# Side-chain changes in a minibinder against a Prevotellaceae GIN domain protein

The target is a putative auto-transporter adhesin head GIN domain-containing protein from Prevotellaceae.

Target sequence: MKKIMFLMLTAIVTMTSCKEMKITADSQSPQVTTIRNEVKDFEAIEIYGSVNVVYQQANTYHVSVKAPQSLLKNVETSVSDKRLKIMIKTPNTFFNVGNSDDVTVTVSSPDLVGIFLKGSGDFKCNGHIDTDNMMIDLRGSGDIDLQSLICDNLKVVLSGSGDIDLPNVTARNTNLSLIGSGDIDITQHQVIATRMDLKGSGDIELKAVDCGTIESQVIGSGDINIEGTAQRERHDVKGSGDVYTNKLVLR

Starting minibinder sequence: MREELEKLQEEIMKFYEKAVDLGDEELIKRFDALLAKLFQLMVFFEMVEPNPDSPNYEEYKEEVEKEYKKLKKMFKELVEKLKEKEKR

Predicted complex (target, then binder):
Amino acid sequence: MKKIMFLMLTAIVTMTSCKEMKITADSQSPQVTTIRNEVKDFEAIEIYGSVNVVYQQANTYHVSVKAPQSLLKNVETSVSDKRLKIMIKTPNTFFNVGNSDDVTVTVSSPDLVGIFLKGSGDFKCNGHIDTDNMMIDLRGSGDIDLQSLICDNLKVVLSGSGDIDLPNVTARNTNLSLIGSGDIDITQHQVIATRMDLKGSGDIELKAVDCGTIESQVIGSGDINIEGTAQRERHDVKGSGDVYTNKLVLR
Amino acid sequence: MREELEKLQEEIMKFYEKAVDLGDEELIKRFDALLAKLFQLMVFFEMVEPNPDSPNYEEYKEEVEKEYKKLKKMFKELVEKLKEKEKR
């Protein structure tokens, strides 16, 4: 226990925490908002570290950064291969997670086909997203919250201990993959085919409204809870986890 | 390094499933902890890799390699424990 905890703490501190990255951010600096002009032509967003992103689908591109003035020059908002990359770019600030709540990037674009969050930050959209395909990939302990999504194909991958909340999805196909101890919550409508793969101790909660086939696999101690209405179901469980379908009506 | 980390994840998941098949709760917990450490290292690697102009880039690259070797050692030890229990 003591040696294992020490190795974890040392790795976190030296790799992903404040100790490895000397704290140079002045949290007493006044918060300012600056518009990042000429940031356009992206259809996906990559977020590194503990940066918070607020998204709205709109007919125009917009990127603005709200942060302490001392950090503004270190917040990267660059586009490559139609992907907007958002991170705090210095070794001294990568690991200062205590001050990362101070950085918020507000983004809008006509289309969004991918959200890639790597770290402990947040991605939030309170509005509606309508697209062809959506890829959501969360690695780490952050949170992704999309209030309303319409697409054809939805793929969700959560690796770690974060949370993904999708309370209003309309799609043709959904594929949910959770590795670790995080949580995926989804309410989906009229989805023809659903695949859920859970490996570890996390949880997937699915509300299905008039869906077709739902297939799931659990390996480990995690749980999948399914409720609502669907046409067919098939589940496989290895270990002490469960797939609960007592509130699911097949028709 | 990206390919190496991804390959390590695939190998860990393969033996995680074997630990679940054995029903050994202690091994399962140790594989869970190993996966958590791997995901933390992957996040750190993805913050370091795209910043070659960072003044501490070489130090961080060395730290990624060092932590990767520690994870591989921990993984090999767990695999040896799993194989001993399969013989029982």

All structures and all effects on binding described here are predictions, not measurements.

Round 1. Per the model, E46V probably impairs recognition of the target. In the binder's second helix, Glu46 rests against target Tyr48 and Lys118 and forms salt bridges with Lys118 and Arg139. Valine keeps the packing but cannot pair with either charge, and the binder shifts, suggesting that the carboxylate matters at this basic patch. The starting design remains the template, the best design so far, on which each change is made.

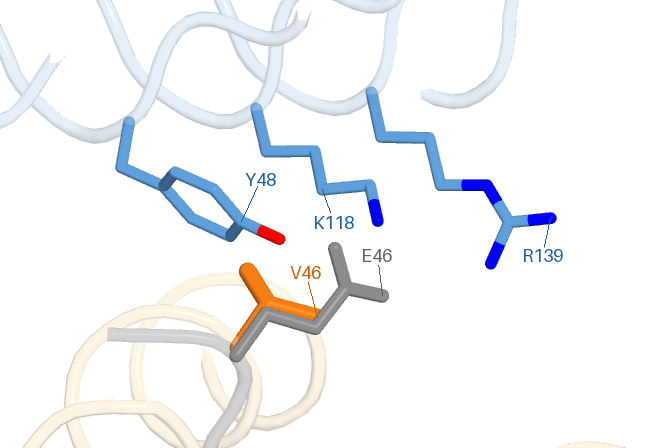
E46V, with the old side chain in gray, the new one in orange, and target Tyr48, Lys118 and Arg139 in blue. Each close-up shows one of several predicted models, with close polar atoms joined by dashes; the discussion ignores those that don't recur across predictions.

Round 2. For predicted binding, P50L is beneficial. Pro50, at the end of the second helix, only grazes target Lys85, whereas leucine lies against Tyr48, Lys85 and Met87. The pose adjusts, and binder Met47 trades target Gly49 for Tyr48. The larger aliphatic side chain probably covers nonpolar surface that proline cannot reach. Leu50 enters the template.

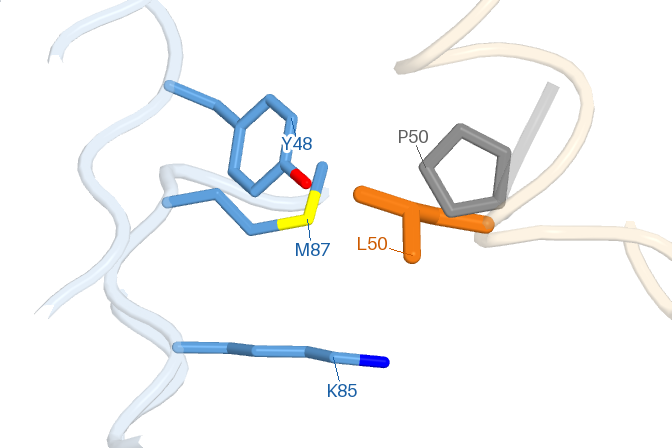
P50L beside target Tyr48, Lys85 and Met87.

Round 3. The variant carrying Q40V, M42P and L50Y is predicted to bind far worse. In the template's second helix, Gln40 has no steady partner, Met42 touches target Arg139, and Leu50 covers the patch around target Tyr48. The variant cannot be placed reliably, so its contacts are unknown. Proline within a helix is a plausible culprit because it interrupts backbone hydrogen bonding, but no change is tested alone. None is kept.

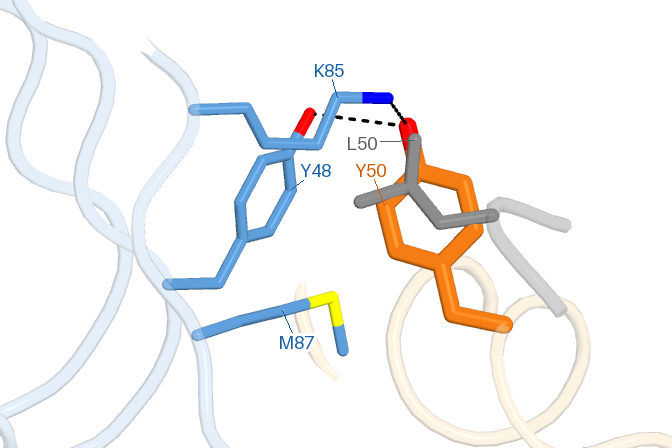
L50Y with target Tyr48, Lys85 and Met87.

Round 4. The change N51Q is made in the loop after the second helix, and the computed outcome is an improvement. Asn51 merely brushes target Met87 and Lys89; glutamine settles against both and reaches Phe94. Binder Met47 also regains target Gly49. Since the amide is retained, the added reach of a methylene is the likely advantage. Gln51 is carried forward.

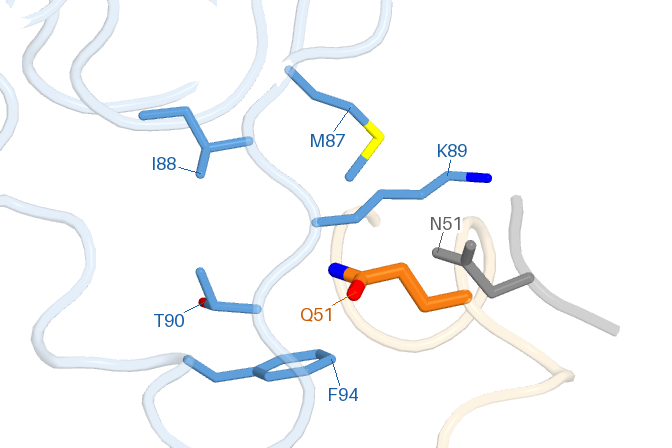
N51Q near target Met87, Lys89 and Phe94.

Round 5. In the model, E17P probably leaves recognition intact. Glu17, in the first helix, pairs with target Lys199 and leans on Ile219. Proline keeps only the Ile219 contact, and the binder moves. The salt bridge thus appears dispensable, although the contacts do not explain why this helix tolerates proline. The template keeps Glu17.

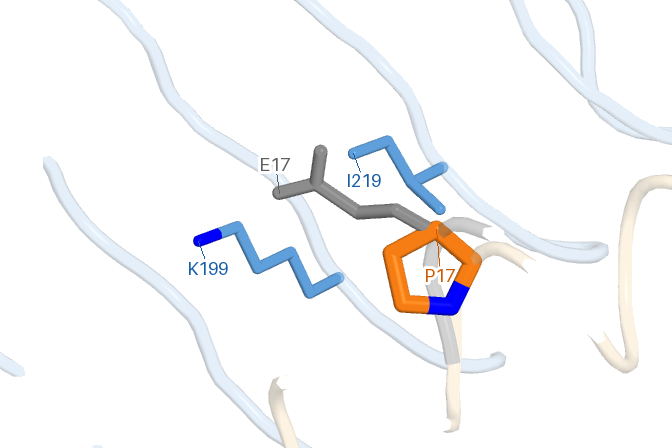
E17P beside target Lys199 and Ile219.

Round 6. For modelled binding, Q51L is essentially inconsequential. Glutamine meets target Met87, Lys89 and Phe94, while leucine, in a shifted pose, meets Met87 and Pro91. That both serve about equally suggests that this loop position needs enough nonpolar surface to engage Met87 more than it needs an amide. Gln51 stays.

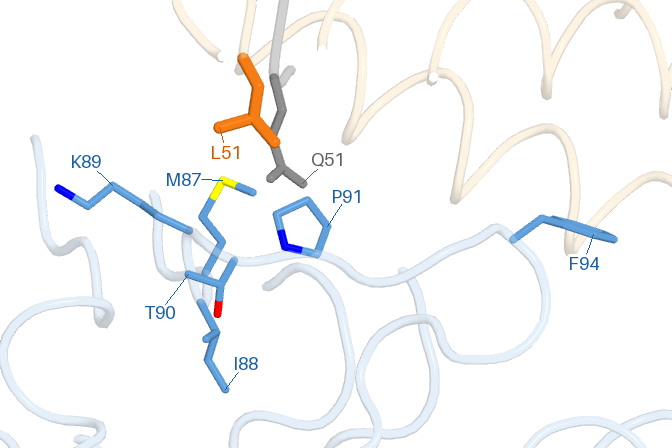
Q51L among target Met87, Lys89, Pro91 and Phe94.

Round 7. The Y60N variant is expected to bind better. Tyr60, in the third helix, hydrogen-bonds to the backbone of target Asn92 and touches Phe94. Asparagine bonds instead to the backbone of Pro91, and binder Val48, Asn56 and Val64 gain contact with target Thr93, Pro91 and Phe94, respectively. A shorter hydrogen-bond donor may let this target loop sit closer to the binder. Asn60 joins the template.

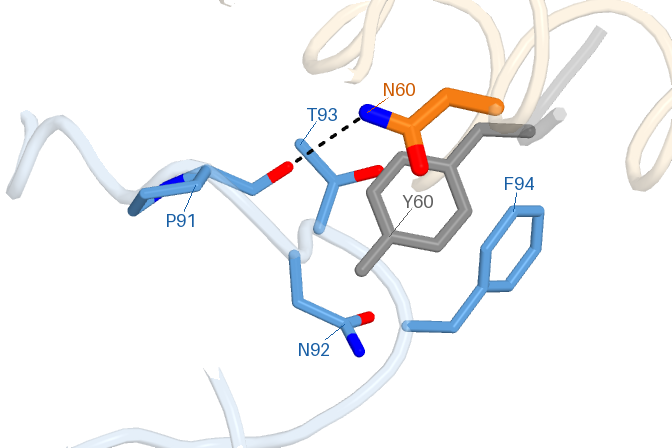
Y60N alongside target Pro91, Asn92, Thr93 and Phe94.

Round 8. The second helix receives V43I, with no appreciable effect on predicted binding. Valine already lies against target Lys118 and Arg139, and isoleucine extends the contact to Gly119. Elsewhere, binder Glu25 loses its hydrogen bond to target Ser240. The gain and loss may cancel, or both may be minor. Val43 is retained.

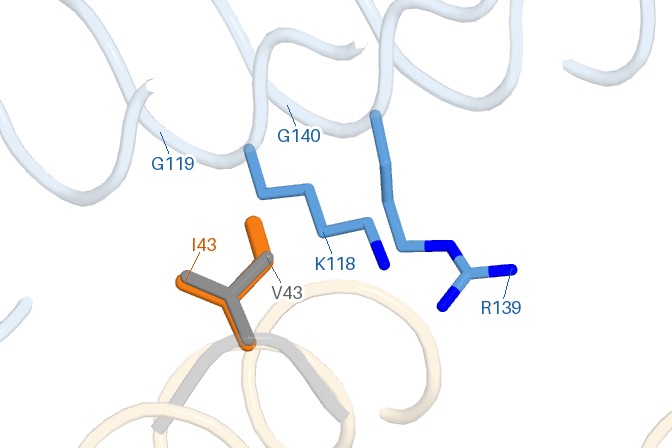
V43I with target Lys118, Gly119 and Arg139.

Round 9. Per the model, K66D probably leaves recognition much as it is. Neither side chain at this third-helix position makes lasting contact with the target. Binder Glu17 and Asp21 gain salt bridges to target Lys238, and packing around target Thr93 and Phe94 rearranges, without evident benefit. The template keeps Lys66.

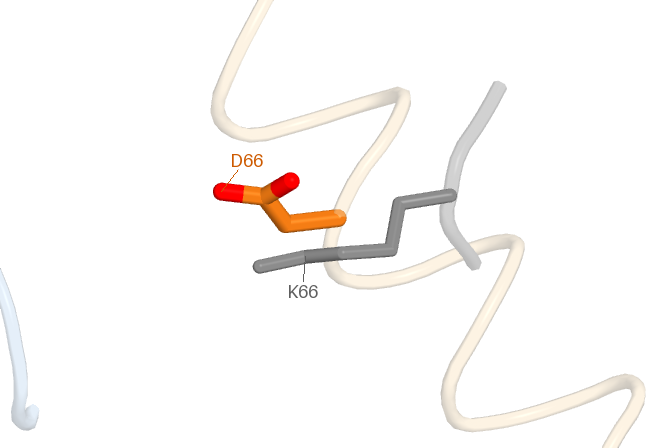
K66D, with no target residue near enough to draw.

Round 10. For predicted binding, the combination of S54W, N60I and V64M is harmful. Ser54 in the binder's loop and Asn60 in its third helix both hydrogen-bond to the backbone of target Pro91. Their replacements offer only packing, tryptophan on target Thr90 and isoleucine on Phe94, while Met64 loses valine's contact with Phe94. Binder Glu46 also parts from target Arg139. Losing the backbone bonds is a reasonable explanation, though the three effects cannot be separated. The template stands.

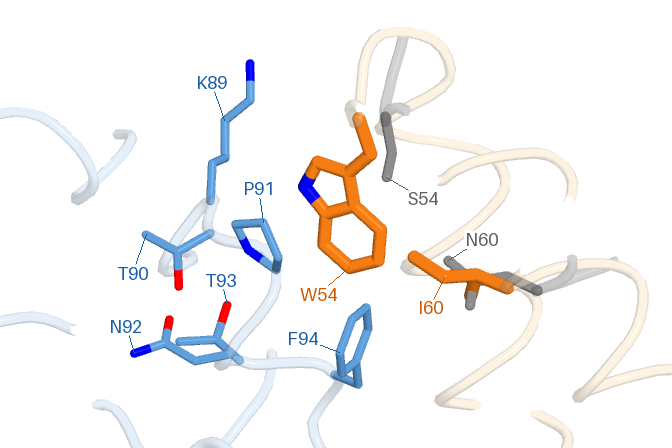
S54W and N60I near target Thr90, Pro91 and Phe94.

Round 11. The K76D variant is computed to bind about as well as the template. Neither lysine nor aspartate at this third-helix site engages the target steadily, which probably explains why reversing the charge matters so little. Lys76 remains.

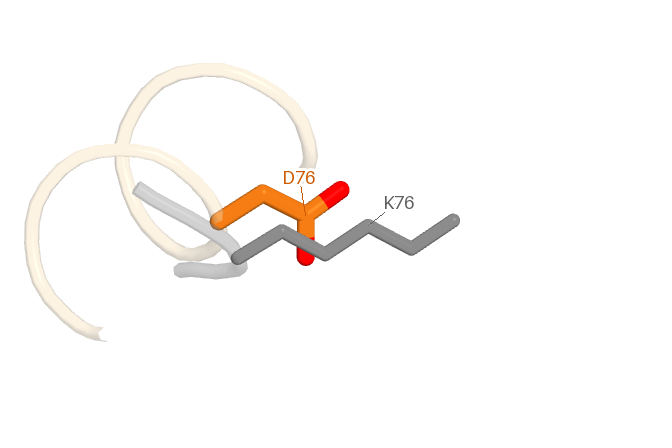
K76D, with no target residue within drawing distance.

Round 12. The change F39L is made in the second helix, and the predicted outcome is a decline. The phenyl ring spans target Arg139, Ser159, Gly160 and Ile179, whereas leucine reaches only Ser159. The binder shifts, its Met42 leaving target Arg139 and its Val43 leaving Lys118. Serine and glycine project little from a strand, so a broad, flat ring probably covers them better than a smaller branched chain does. Phe39 is kept.

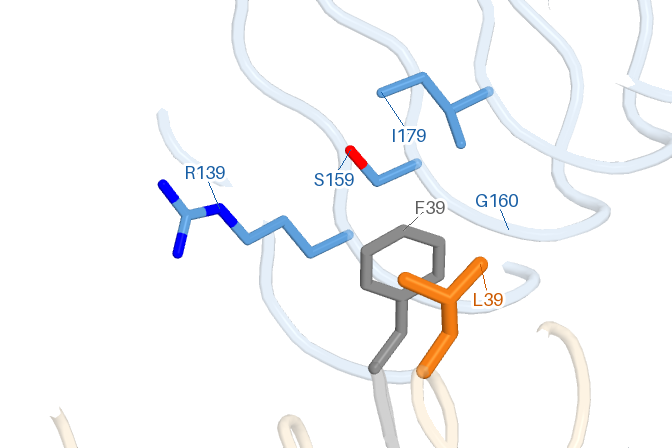
F39L with target Arg139, Ser159, Gly160 and Ile179.

Round 13. According to the model, M42W, Q51M and N60D together probably impair recognition. Trp42 preserves methionine's contact with target Arg139. Met51 still meets target Met87 and Lys89, but lacks the hydrogen bond that Gln51 makes to the Thr90 backbone in the current template. Asp60 loses the bond to target Pro91 and only skims Thr93; unlike asparagine, a charged aspartate cannot donate to a backbone carbonyl. Lost backbone bonds may again be responsible, but no single change can be blamed. All three are discarded.

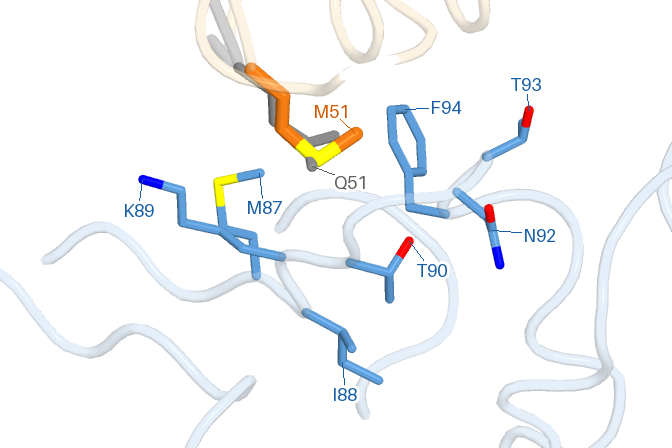
Q51M near target Met87, Lys89 and Thr90.

Round 14. For computed binding, L50I makes little difference. Isoleucine covers target Tyr48, Lys85 and Met87 just as leucine does, suggesting that either branching pattern fits. Binder Tyr16, Glu25 and Glu46 lose polar links to target Gly200, Ser240 and Arg139, respectively, at no clear cost. Leu50 stays in the template.

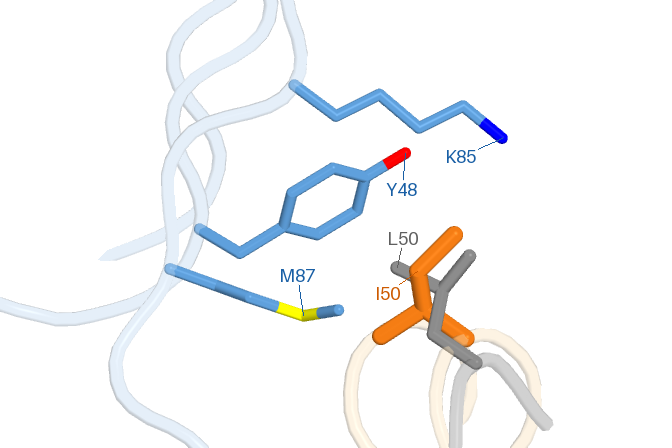
L50I beside target Tyr48, Lys85 and Met87.

Round 15. The variant combining I28Q, V64A and K73Q is predicted to bind better. In the second helix, Ile28 has no steady partner, and glutamine only just reaches target Gly220 and Ser221. In the third, Ala64 gives up valine's contact with target Phe94, and position 73 stays unengaged. Binder Glu46 gains a hydrogen bond to target Tyr48 but loses its salt bridge to Arg139. These contacts do not clearly explain the gain or single out its source. All three changes are adopted.

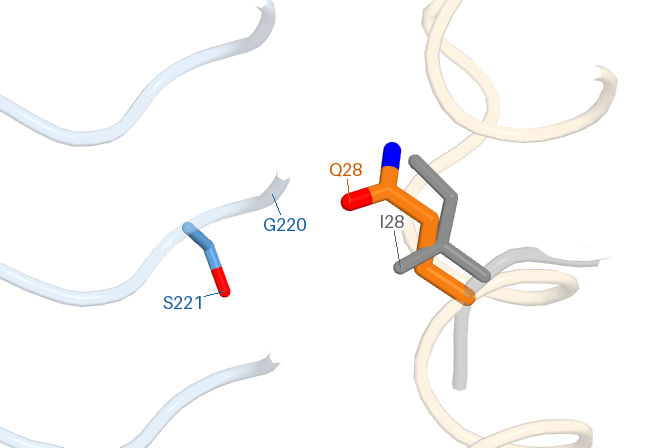
I28Q near target Gly220 and Ser221.

The best design overall carries I28Q, P50L, N51Q, Y60N, V64A and K73Q. It is predicted to bind far better than the starting design, and its interface is modelled with confidence.

Final sequence: MREELEKLQEEIMKFYEKAVDLGDEELQKRFDALLAKLFQLMVFFEMVELQPDSPNYEENKEEAEKEYKKLKQMFKELVEKLKEKEKR

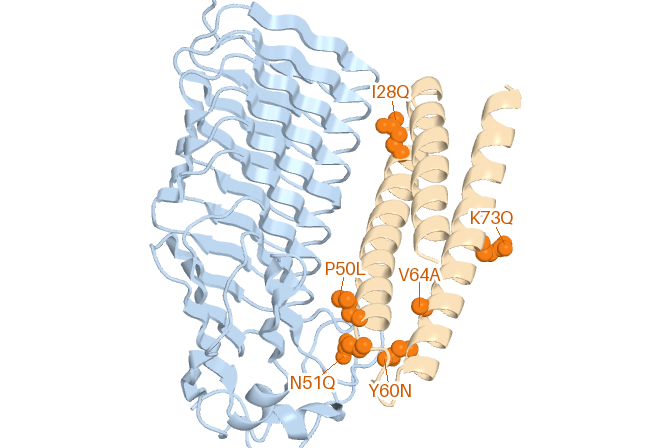
The final complex, with the target in pale blue, the binder in pale orange, and side chains that differ from the start as orange spheres.

The predictions favor a binder whose second helix presents a broad aromatic ring at position 39 over target Ser159, Gly160 and Ile179, an acidic side chain at 46 beside target Lys118, and leucine or isoleucine at 50 against target Tyr48, Lys85 and Met87. Position 51 does well with a side chain that settles against target Met87, as glutamine and leucine do. At 60, the preference appears to be a compact hydrogen-bond donor suited to the backbone near target Pro91. Binder Tyr16 and Val20 also cover target Ile219, and binder Leu41 and Phe44 meet target Phe94, although their importance is untested.

The predictions argue against leucine at 39 and valine at 46. Less certainly, because the evidence comes from combined changes, they disfavor proline at 42 and the loss of hydrogen bonds to the backbone of target Thr90 and Pro91. Reversing the charge at binder positions 66 or 76, outside the contact surface, offers no expected gain.